Designing a helical minibinder against ribosome hibernation promoting factor

The chemical problem at this site was a mostly helical surface with acidic and basic side chains interspersed among aromatic and other nonpolar ones. A binder had to cover the greasy parts while accommodating charges of both signs. The target was ribosome hibernation promoting factor from Candidatus Regiella insecticola, and the binder was a 92-residue miniprotein.

Target sequence: MQLNVTGHHHLEITDPLRDFIEKKLSRLERYFDHINQVRVELRVEKTEHIAEATVDVNGGKLHATSEHPKQVHQDMYAAIDCLVDKLACQLKKHKDKLKKR

Starting binder: NRRIRRLRRRIRRIRLQIYQLKDILYVLQQRIKALRRQGGSGRNQRIIRRLQRIIRRINRINDGKEDVVDDLFEELMDAVEEDEKRKKRQNQ

Predicted starting complex, target first:
């Protein structure tokens, strides 16, 4: 699994934050065996922390964002957890779709 | 669905505890950095080692909490899938 993490508008990605992201994304392999590449983009707008990702897998691409009209994340760790939760659900549904084939 | 709402609330509560402990880890790490800038006295080295033990303990606690969250999240995904299947059968 290749991982690329980018911060927008000079957002610094500290070593603890990078380690957190890596650990959380490695757990996605519980839901899908062949994750080829993950690109994560982080930004802060006003006080809202937003995490967004594109995941390349065998059989497709998946995209998710922590951004939600009713959930404003004031902590990048929380935004990452939200993003990973959404990706895990999408990967599980993608795996189930392939099994029906 | 009350079970789904309870699971989401439990996950959120535990995650907030994890983030609070990460804030404490940051403070301890800054304290170690400050002690290293003061020089390598024997007293400072003993304090640094004590802080490092506390950091390792907090990391173990957070690892345990993350394991609980992972289990709860699996239960949540199962509950959501069951709820979706039930609603699909009701609409047939």
């Amino acid at each position: 699994m290749q991982l690329n993490v980018t911060g927008h508008h000079h957002l610094e990605i500290t070593d603890p934050l990078r380690d957190f992201i890596e650990k959380k994304l490695s757990r996605l392999e519980r839901y899908f065996d062949h994750i080829n590449q993950v690109r994560v983009e982080l930004r802060v707008e006003k006080t809202e922390h937003i995490a967004e990702a594109t995941v390349d897998v065998n059989g497709g691409k998946l995209h998710a964002t922590s951004e939600h009209p009713k959930q404003v994340h004031q902590d990048m760790y929380a935004a990452i957890d939200c993003l990973v939760d959404k990706l895990a659900c999408q990967l599980k549904k993608h795996k189930d779709k392939l099994k029906k084939r | 669905n009350r079970r789904i709402r309870r699971l989401r609330r439990r996950i959120r509560r535990i995650r907030l505890q994890i983030y609070q402990l990460k804030d404490i880890l940051y403070v301890l790490q800054q304290r170690i950095k400050a002690l290293r800038r003061q020089g390598g006295s024997g007293r400072n080295q003993r304090i640094i080692r004590r802080l490092q033990r506390i950091i390792r303990r907090i990391n173990r606690i957070n690892d345990g909490k993350e394991d609980v969250v992972d289990d709860l999240f699996e239960e949540l995904m199962d509950a959501v899938e069951e709820d979706e299947k039930r609603k699909k059968r009701q609409n047939q």

All the structures and binding effects described here came from computational prediction, with nothing measured at the bench. Each mutant was compared with the template, meaning the best design up to that point. Mutated positions always belong to the binder, and target residues are labelled as such.

1. K to D at position 22, with D to N at position 78, was predicted to be very harmful. K22, in helix 1, had lain against target F20 and Y77, whereas the shorter aspartate reached only Y77. N78, in helix 2, merely grazed target K92, and binder E74 lost its hydrogen bond to target Y31. Poorer coverage of the aromatic pair was a plausible cause, though neither mutation was tested alone.

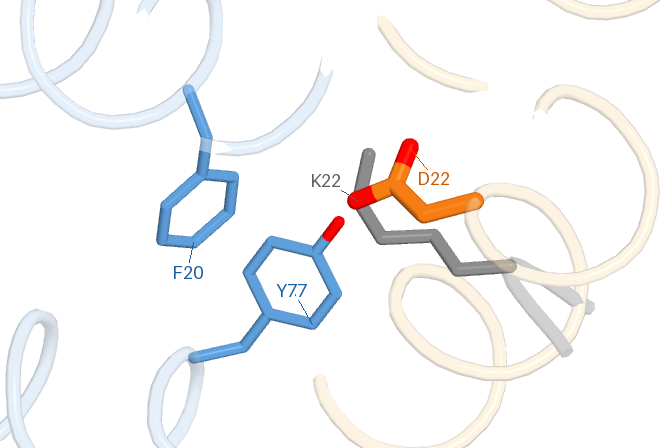
K to D at position 22 beside target F20 and Y77, with the old side chain in gray, the new one in orange and target residues in blue. Each close-up shows one of several predicted models, with close polar atoms joined by dashes; the description keeps to bonds found in a majority of the models.

2. M to W at position 77, with D to N at position 78, was predicted to be harmless but no advance, so the template stayed. In helix 2, tryptophan kept methionine's contacts with target C89 and K92 and traded target Y31 for K93. Position 78 had no steady partner either way, and binder E81 lost its salt bridge to target K92.

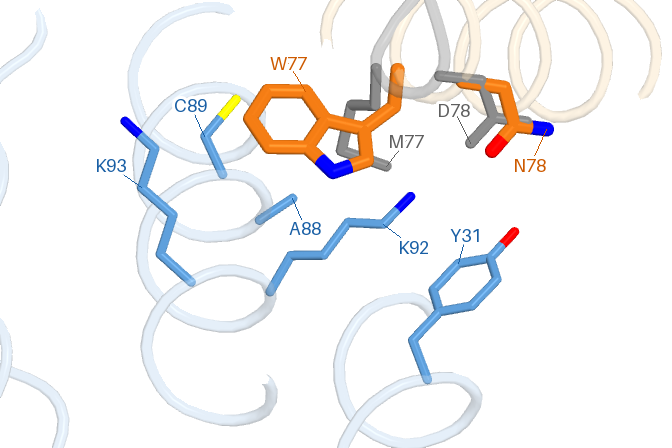
M to W at position 77 and D to N at position 78, with target Y31, A88, C89, K92 and K93.

3. Combining E to A at position 66 with E to M at position 81 was predicted to do serious harm. These helix 2 glutamates had formed salt bridges with target K24 and K92, respectively. Alanine made no lasting contact, and methionine only rested against K92. Losing both charge pairs may have been the problem, but their shares could not be separated.

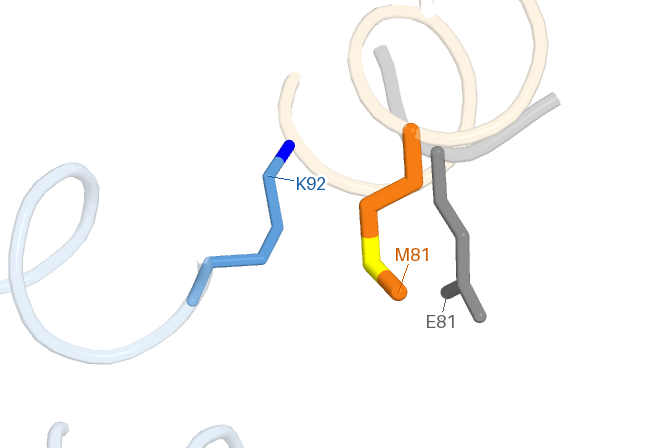
E to M at position 81 near target K92, with the old binder overlaid on the new pose.

4. Q to E at position 38, plus E to D at position 74, was predicted to be harmful. Position 38, in helix 1, stayed out of contact. In helix 2, D74 kept the hydrogen bond to target Y31 and added salt bridges to target R27 and R30, but no longer packed against Y31. The binder shifted, separating its Y19 from target Y77, its K22 from target F20 and its F73 from target D85. The new charge pairs apparently did not repay the disturbed packing.

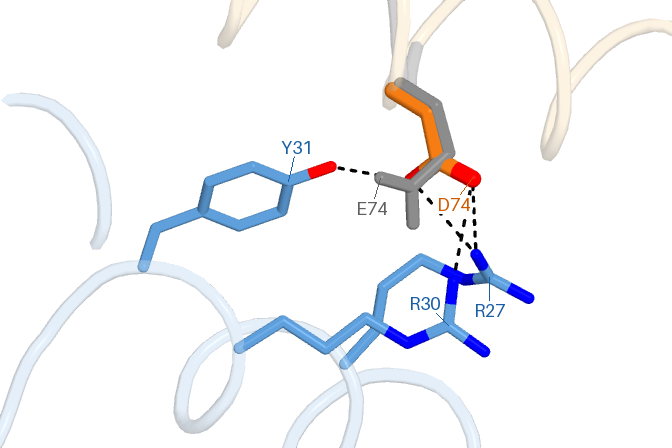
E to D at position 74 with target R27, R30 and Y31, the old binder superposed on the new pose.

5. Y to A at position 19 was predicted to be severely harmful. This helix 1 tyrosine had covered target Y77 and A78 and hydrogen-bonded to target D81. Alanine offers neither a ring nor a polar group, and the mutant had no reliable binding pose, suggesting that position 19 was an anchor.

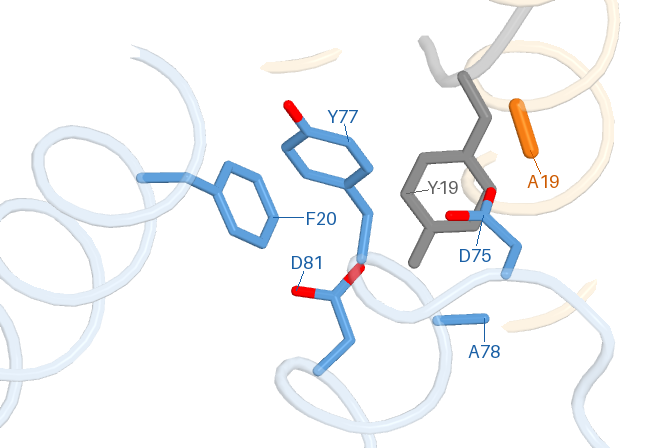
Y to A at position 19, shown with target F20, D75, Y77, A78 and D81.

6. For R to E at position 15, the prediction was again very harmful. From helix 1, arginine had bridged to target D81 and D85. The mutant could not be placed with confidence, probably because the reversal removed both salt bridges and aimed an acid at two others.

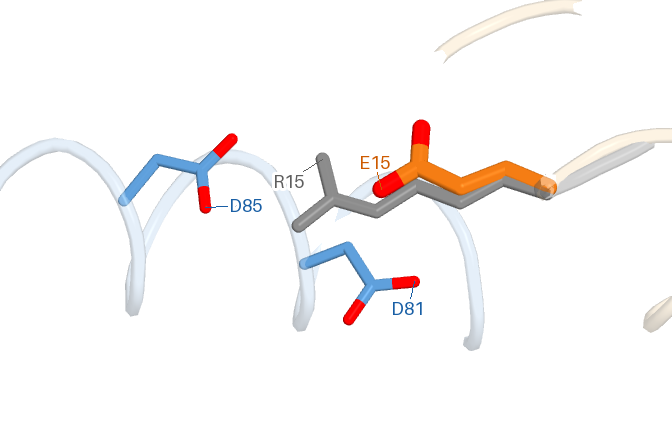
R to E at position 15 near target D81 and D85, with the mutant overlaid on the earlier pose.

7. Y to F at position 19, together with E to M at position 81, was predicted to be strongly harmful. No dependable pose emerged. Phenylalanine lacks the hydroxyl for bonding to target D81, and methionine cannot form a salt bridge with target K92. The position 81 mutation had also appeared in mutant 3, so the hydroxyl could not take all the blame.

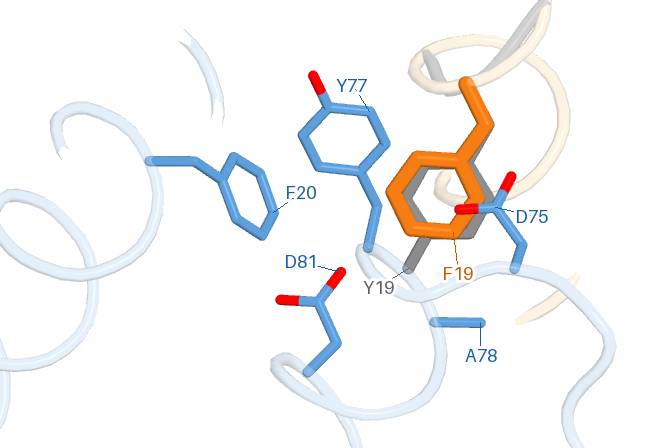
Y to F at position 19, overlaid on the earlier pose with target F20, D75, Y77, A78 and D81.

8. E to L at position 66 and E to P at position 74 were together predicted to be very harmful. The glutamates had engaged target K24 and Y31, and the mutant's placement was uncertain. Proline lacks a backbone NH and may have distorted helix 2, though its effect was not isolated.

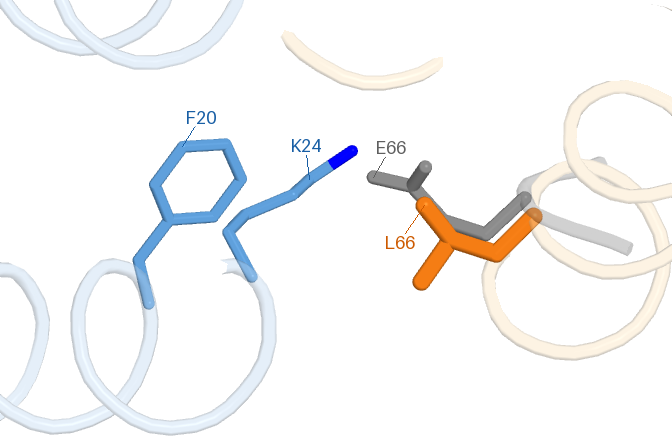
E to L at position 66, superposed on the earlier pose beside target F20 and K24.

9. Y to L at position 26, with E to W at position 74, was predicted to be helpful, and this mutant became the template. In helix 1, Y26 had lacked a steady partner, while leucine packed against target T14 and P16. Tryptophan gave up glutamate's hydrogen bond but covered target Y31, F32 and A88. Binder Y19 also gained target F20 and binder K22 gained target P16, although binder M77 lost target Y31 and K92. Broader nonpolar coverage was the likely benefit, and either mutation or both could have supplied it.

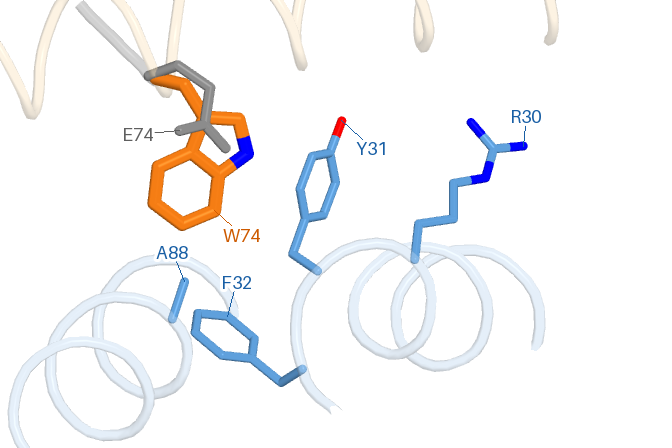
E to W at position 74 among target R30, Y31, F32 and A88.

10. Y to M at position 19, paired with K to E at position 22, was predicted to be highly harmful. The model found no convincing pose. Methionine could not replace tyrosine's hydrogen bond to target D81. K22 had by now formed a salt bridge with target D19, which glutamate would be expected to repel. Either change might have sufficed.

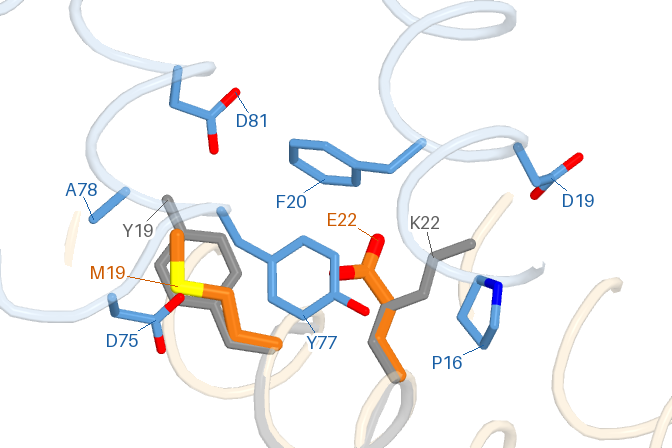
Y to M at position 19 and K to E at position 22, overlaid on the earlier pose with target P16, D19, F20, Y77 and D81.

11. K to Y at position 22 was predicted to be helpful and was carried into the template. Like lysine, tyrosine packed against target P16, F20 and Y77. It replaced the salt bridge to target D19 with a hydrogen bond and dropped the bond to the P16 backbone. A rigid ring probably suited this ring-lined patch better than a flexible chain. Elsewhere, binder N59 gained a hydrogen bond to target K23.

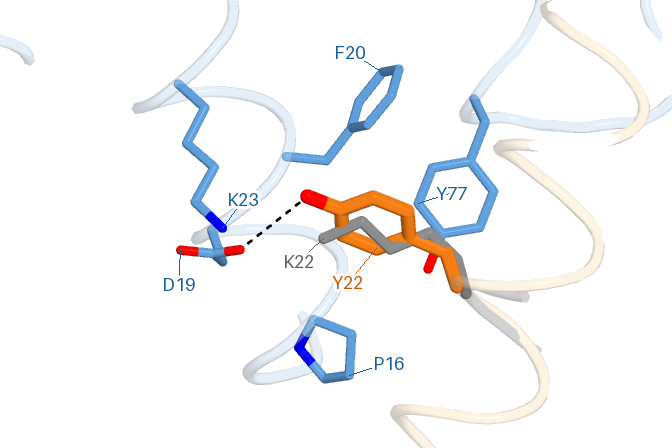
K to Y at position 22 with target P16, D19, F20, K23 and Y77.

12. R to Y at position 15 was predicted to be very harmful. Tyrosine still touched target D81 and hydrogen-bonded to target D85, but both salt bridges were gone. Together with mutant 6, this suggested that the acidic pair needed a positive charge opposite it.

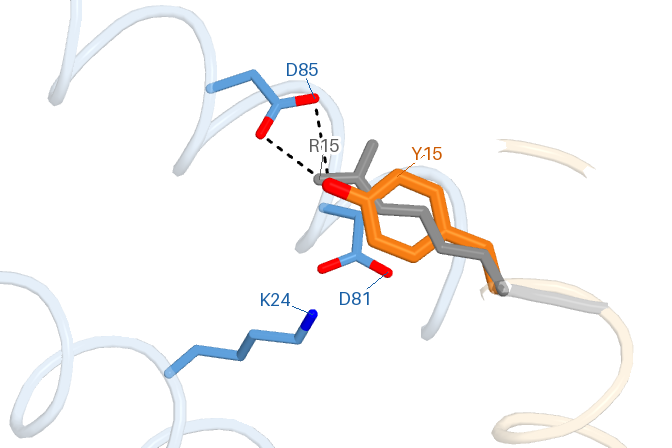
R to Y at position 15 beside target K24, D81 and D85.

13. Y to H at position 22, with E to R at position 66, was predicted to cause major harm. Histidine kept target F20 and Y77 but lost P16 and the hydrogen bond to D19. Arginine forfeited the salt bridge to target K24 and brought positive charge against target K23 and R27. Reduced coverage and repulsion could both have contributed.

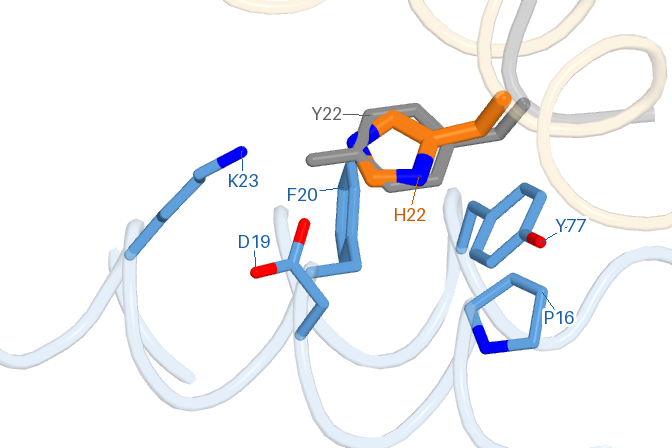
Y to H at position 22 with target P16, D19, F20, K23 and Y77.

14. Y to H at position 19 was predicted to be harmless, with no gain to justify a new template. Histidine retained packing with target F20, Y77 and A78 and the hydrogen bond to target D81. A ring able to donate a hydrogen bond seemed to be what mattered, consistent with the earlier mutants here.

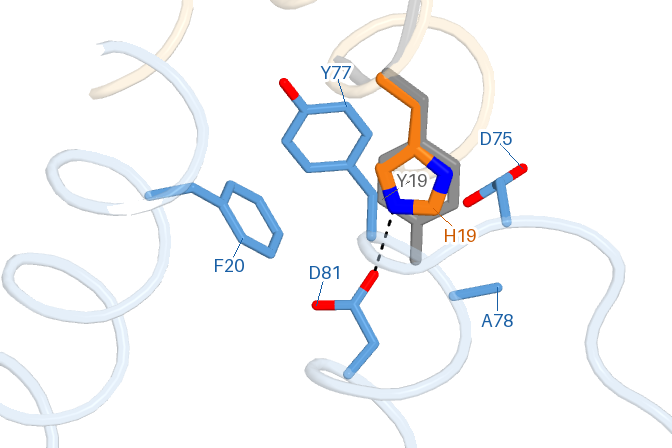
Y to H at position 19 among target F20, D75, Y77, A78 and D81.

15. R to I at position 12 was predicted to be neutral and was not kept. Neither side chain made steady contact from this helix 1 position, which presumably explained why its charge was dispensable.

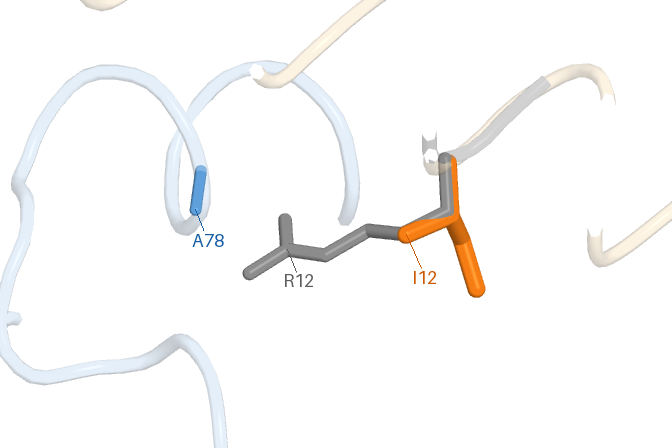
R to I at position 12, shown with target A78.

16. Q to R at position 29 and E to M at position 66 were jointly predicted to be harmless, leaving the template unchanged. Position 29, in helix 1, stayed against target P16. Methionine lost the salt bridge to target K24 but packed on target F20 and R27, while binder D63 gained a salt bridge to target K23. An acid at position 66 was therefore apparently not essential, at least in this combination.

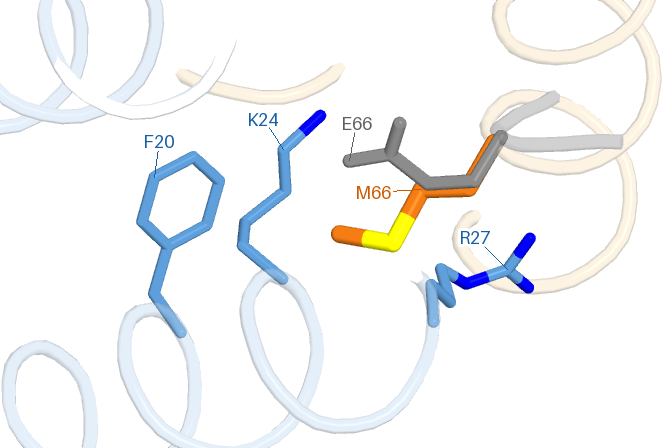
E to M at position 66 near target F20, K24 and R27.

17. D to S at position 63, with E to D at position 66, was predicted to make no real difference and was not adopted. In helix 2, serine gave up a salt bridge to target R27, while D66 preserved the one to target K24. Other binder acids nearby may have made D63 redundant.

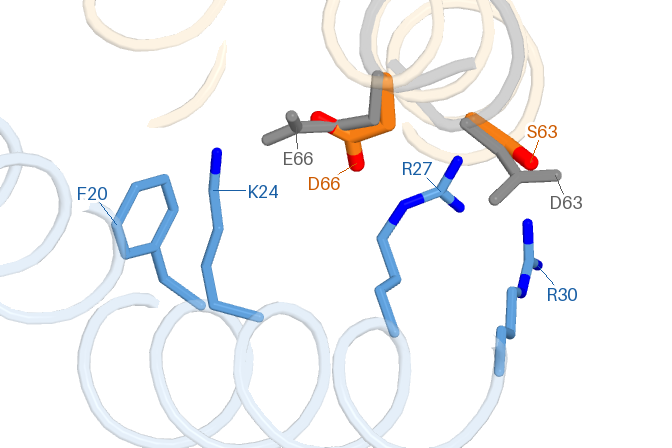
D to S at position 63 and E to D at position 66, with target F20, K24, R27 and R30.

18. I to F at position 18 was predicted to be harmful. From helix 1, isoleucine had only brushed target F20, whereas phenylalanine packed against target F20 and K24. However, binder Y22 lost its hydrogen bond to target D19, so the extra bulk may have unsettled a neighbouring interaction.

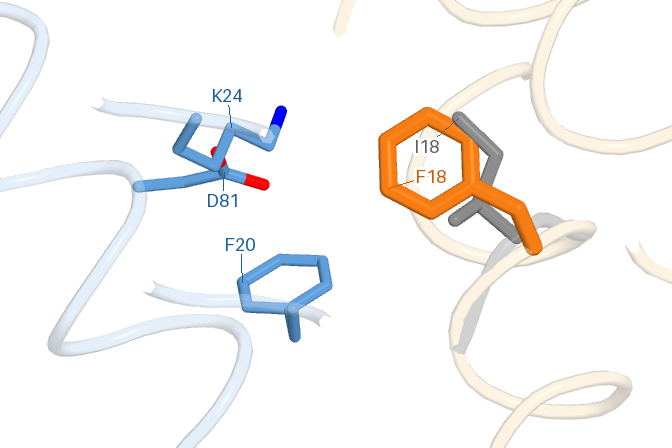
I to F at position 18 beside target F20, K24 and D81.

19. D to F at position 23 was predicted to be harmless, and the template stood. This helix 1 position went from skimming target Y77 to packing against it. The contacts did not explain why that brought no benefit.

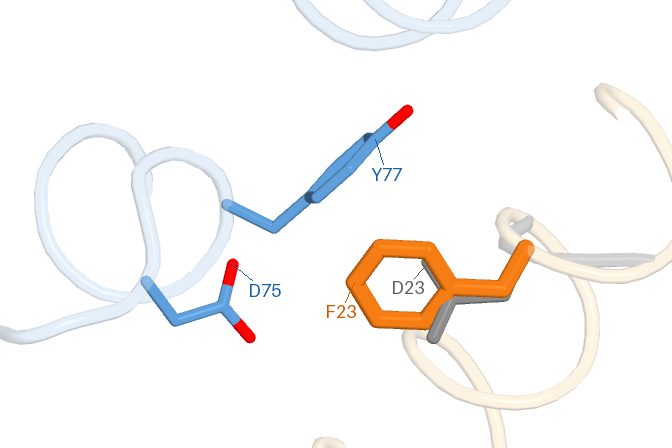
D to F at position 23 with target D75 and Y77.

The best design overall was mutant 11, carrying Y to L at position 26, E to W at position 74 and K to Y at position 22. It was predicted to bind far better than the starting design, with a confidently modelled interface.

Final binder: NRRIRRLRRRIRRIRLQIYQLYDILLVLQQRIKALRRQGGSGRNQRIIRRLQRIIRRINRINDGKEDVVDDLFWELMDAVEEDEKRKKRQNQ

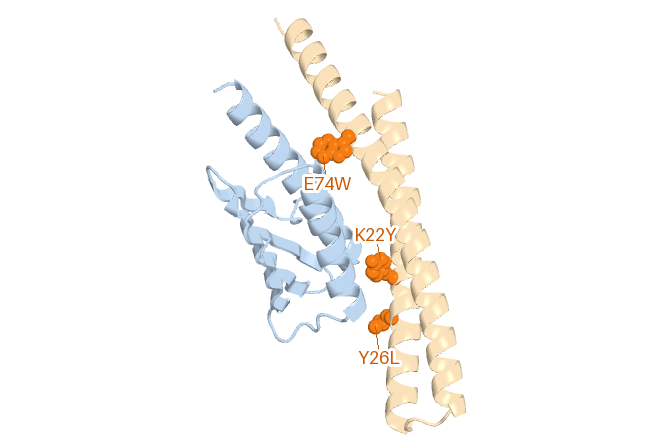
The final complex, with the target in pale blue, the binder in pale orange and side chains that differ from the start as orange spheres.

On helix 1, the predictions favored arginine at position 15 against target D81 and D85, and a hydrogen-bonding ring, tyrosine or histidine, at position 19 against target F20, Y77, A78 and D81. They favored tyrosine at position 22 across target P16, D19, F20 and Y77. Leucine at position 26, on target T14 and P16, was favored as a pair with tryptophan at position 74, on target Y31, F32 and A88.

On helix 2, the modelled interface also used F73 against target A88 and a row of acids facing target K24, R27 and R30, with some latitude at positions 63 and 66. The predictions argued against removing the positive charge at position 15, stripping the ring from position 19 or putting phenylalanine at position 18. With less certainty, because these came in double mutants, they also disfavored acids at position 22, arginine at position 66, proline or aspartate at position 74 and methionine at position 81.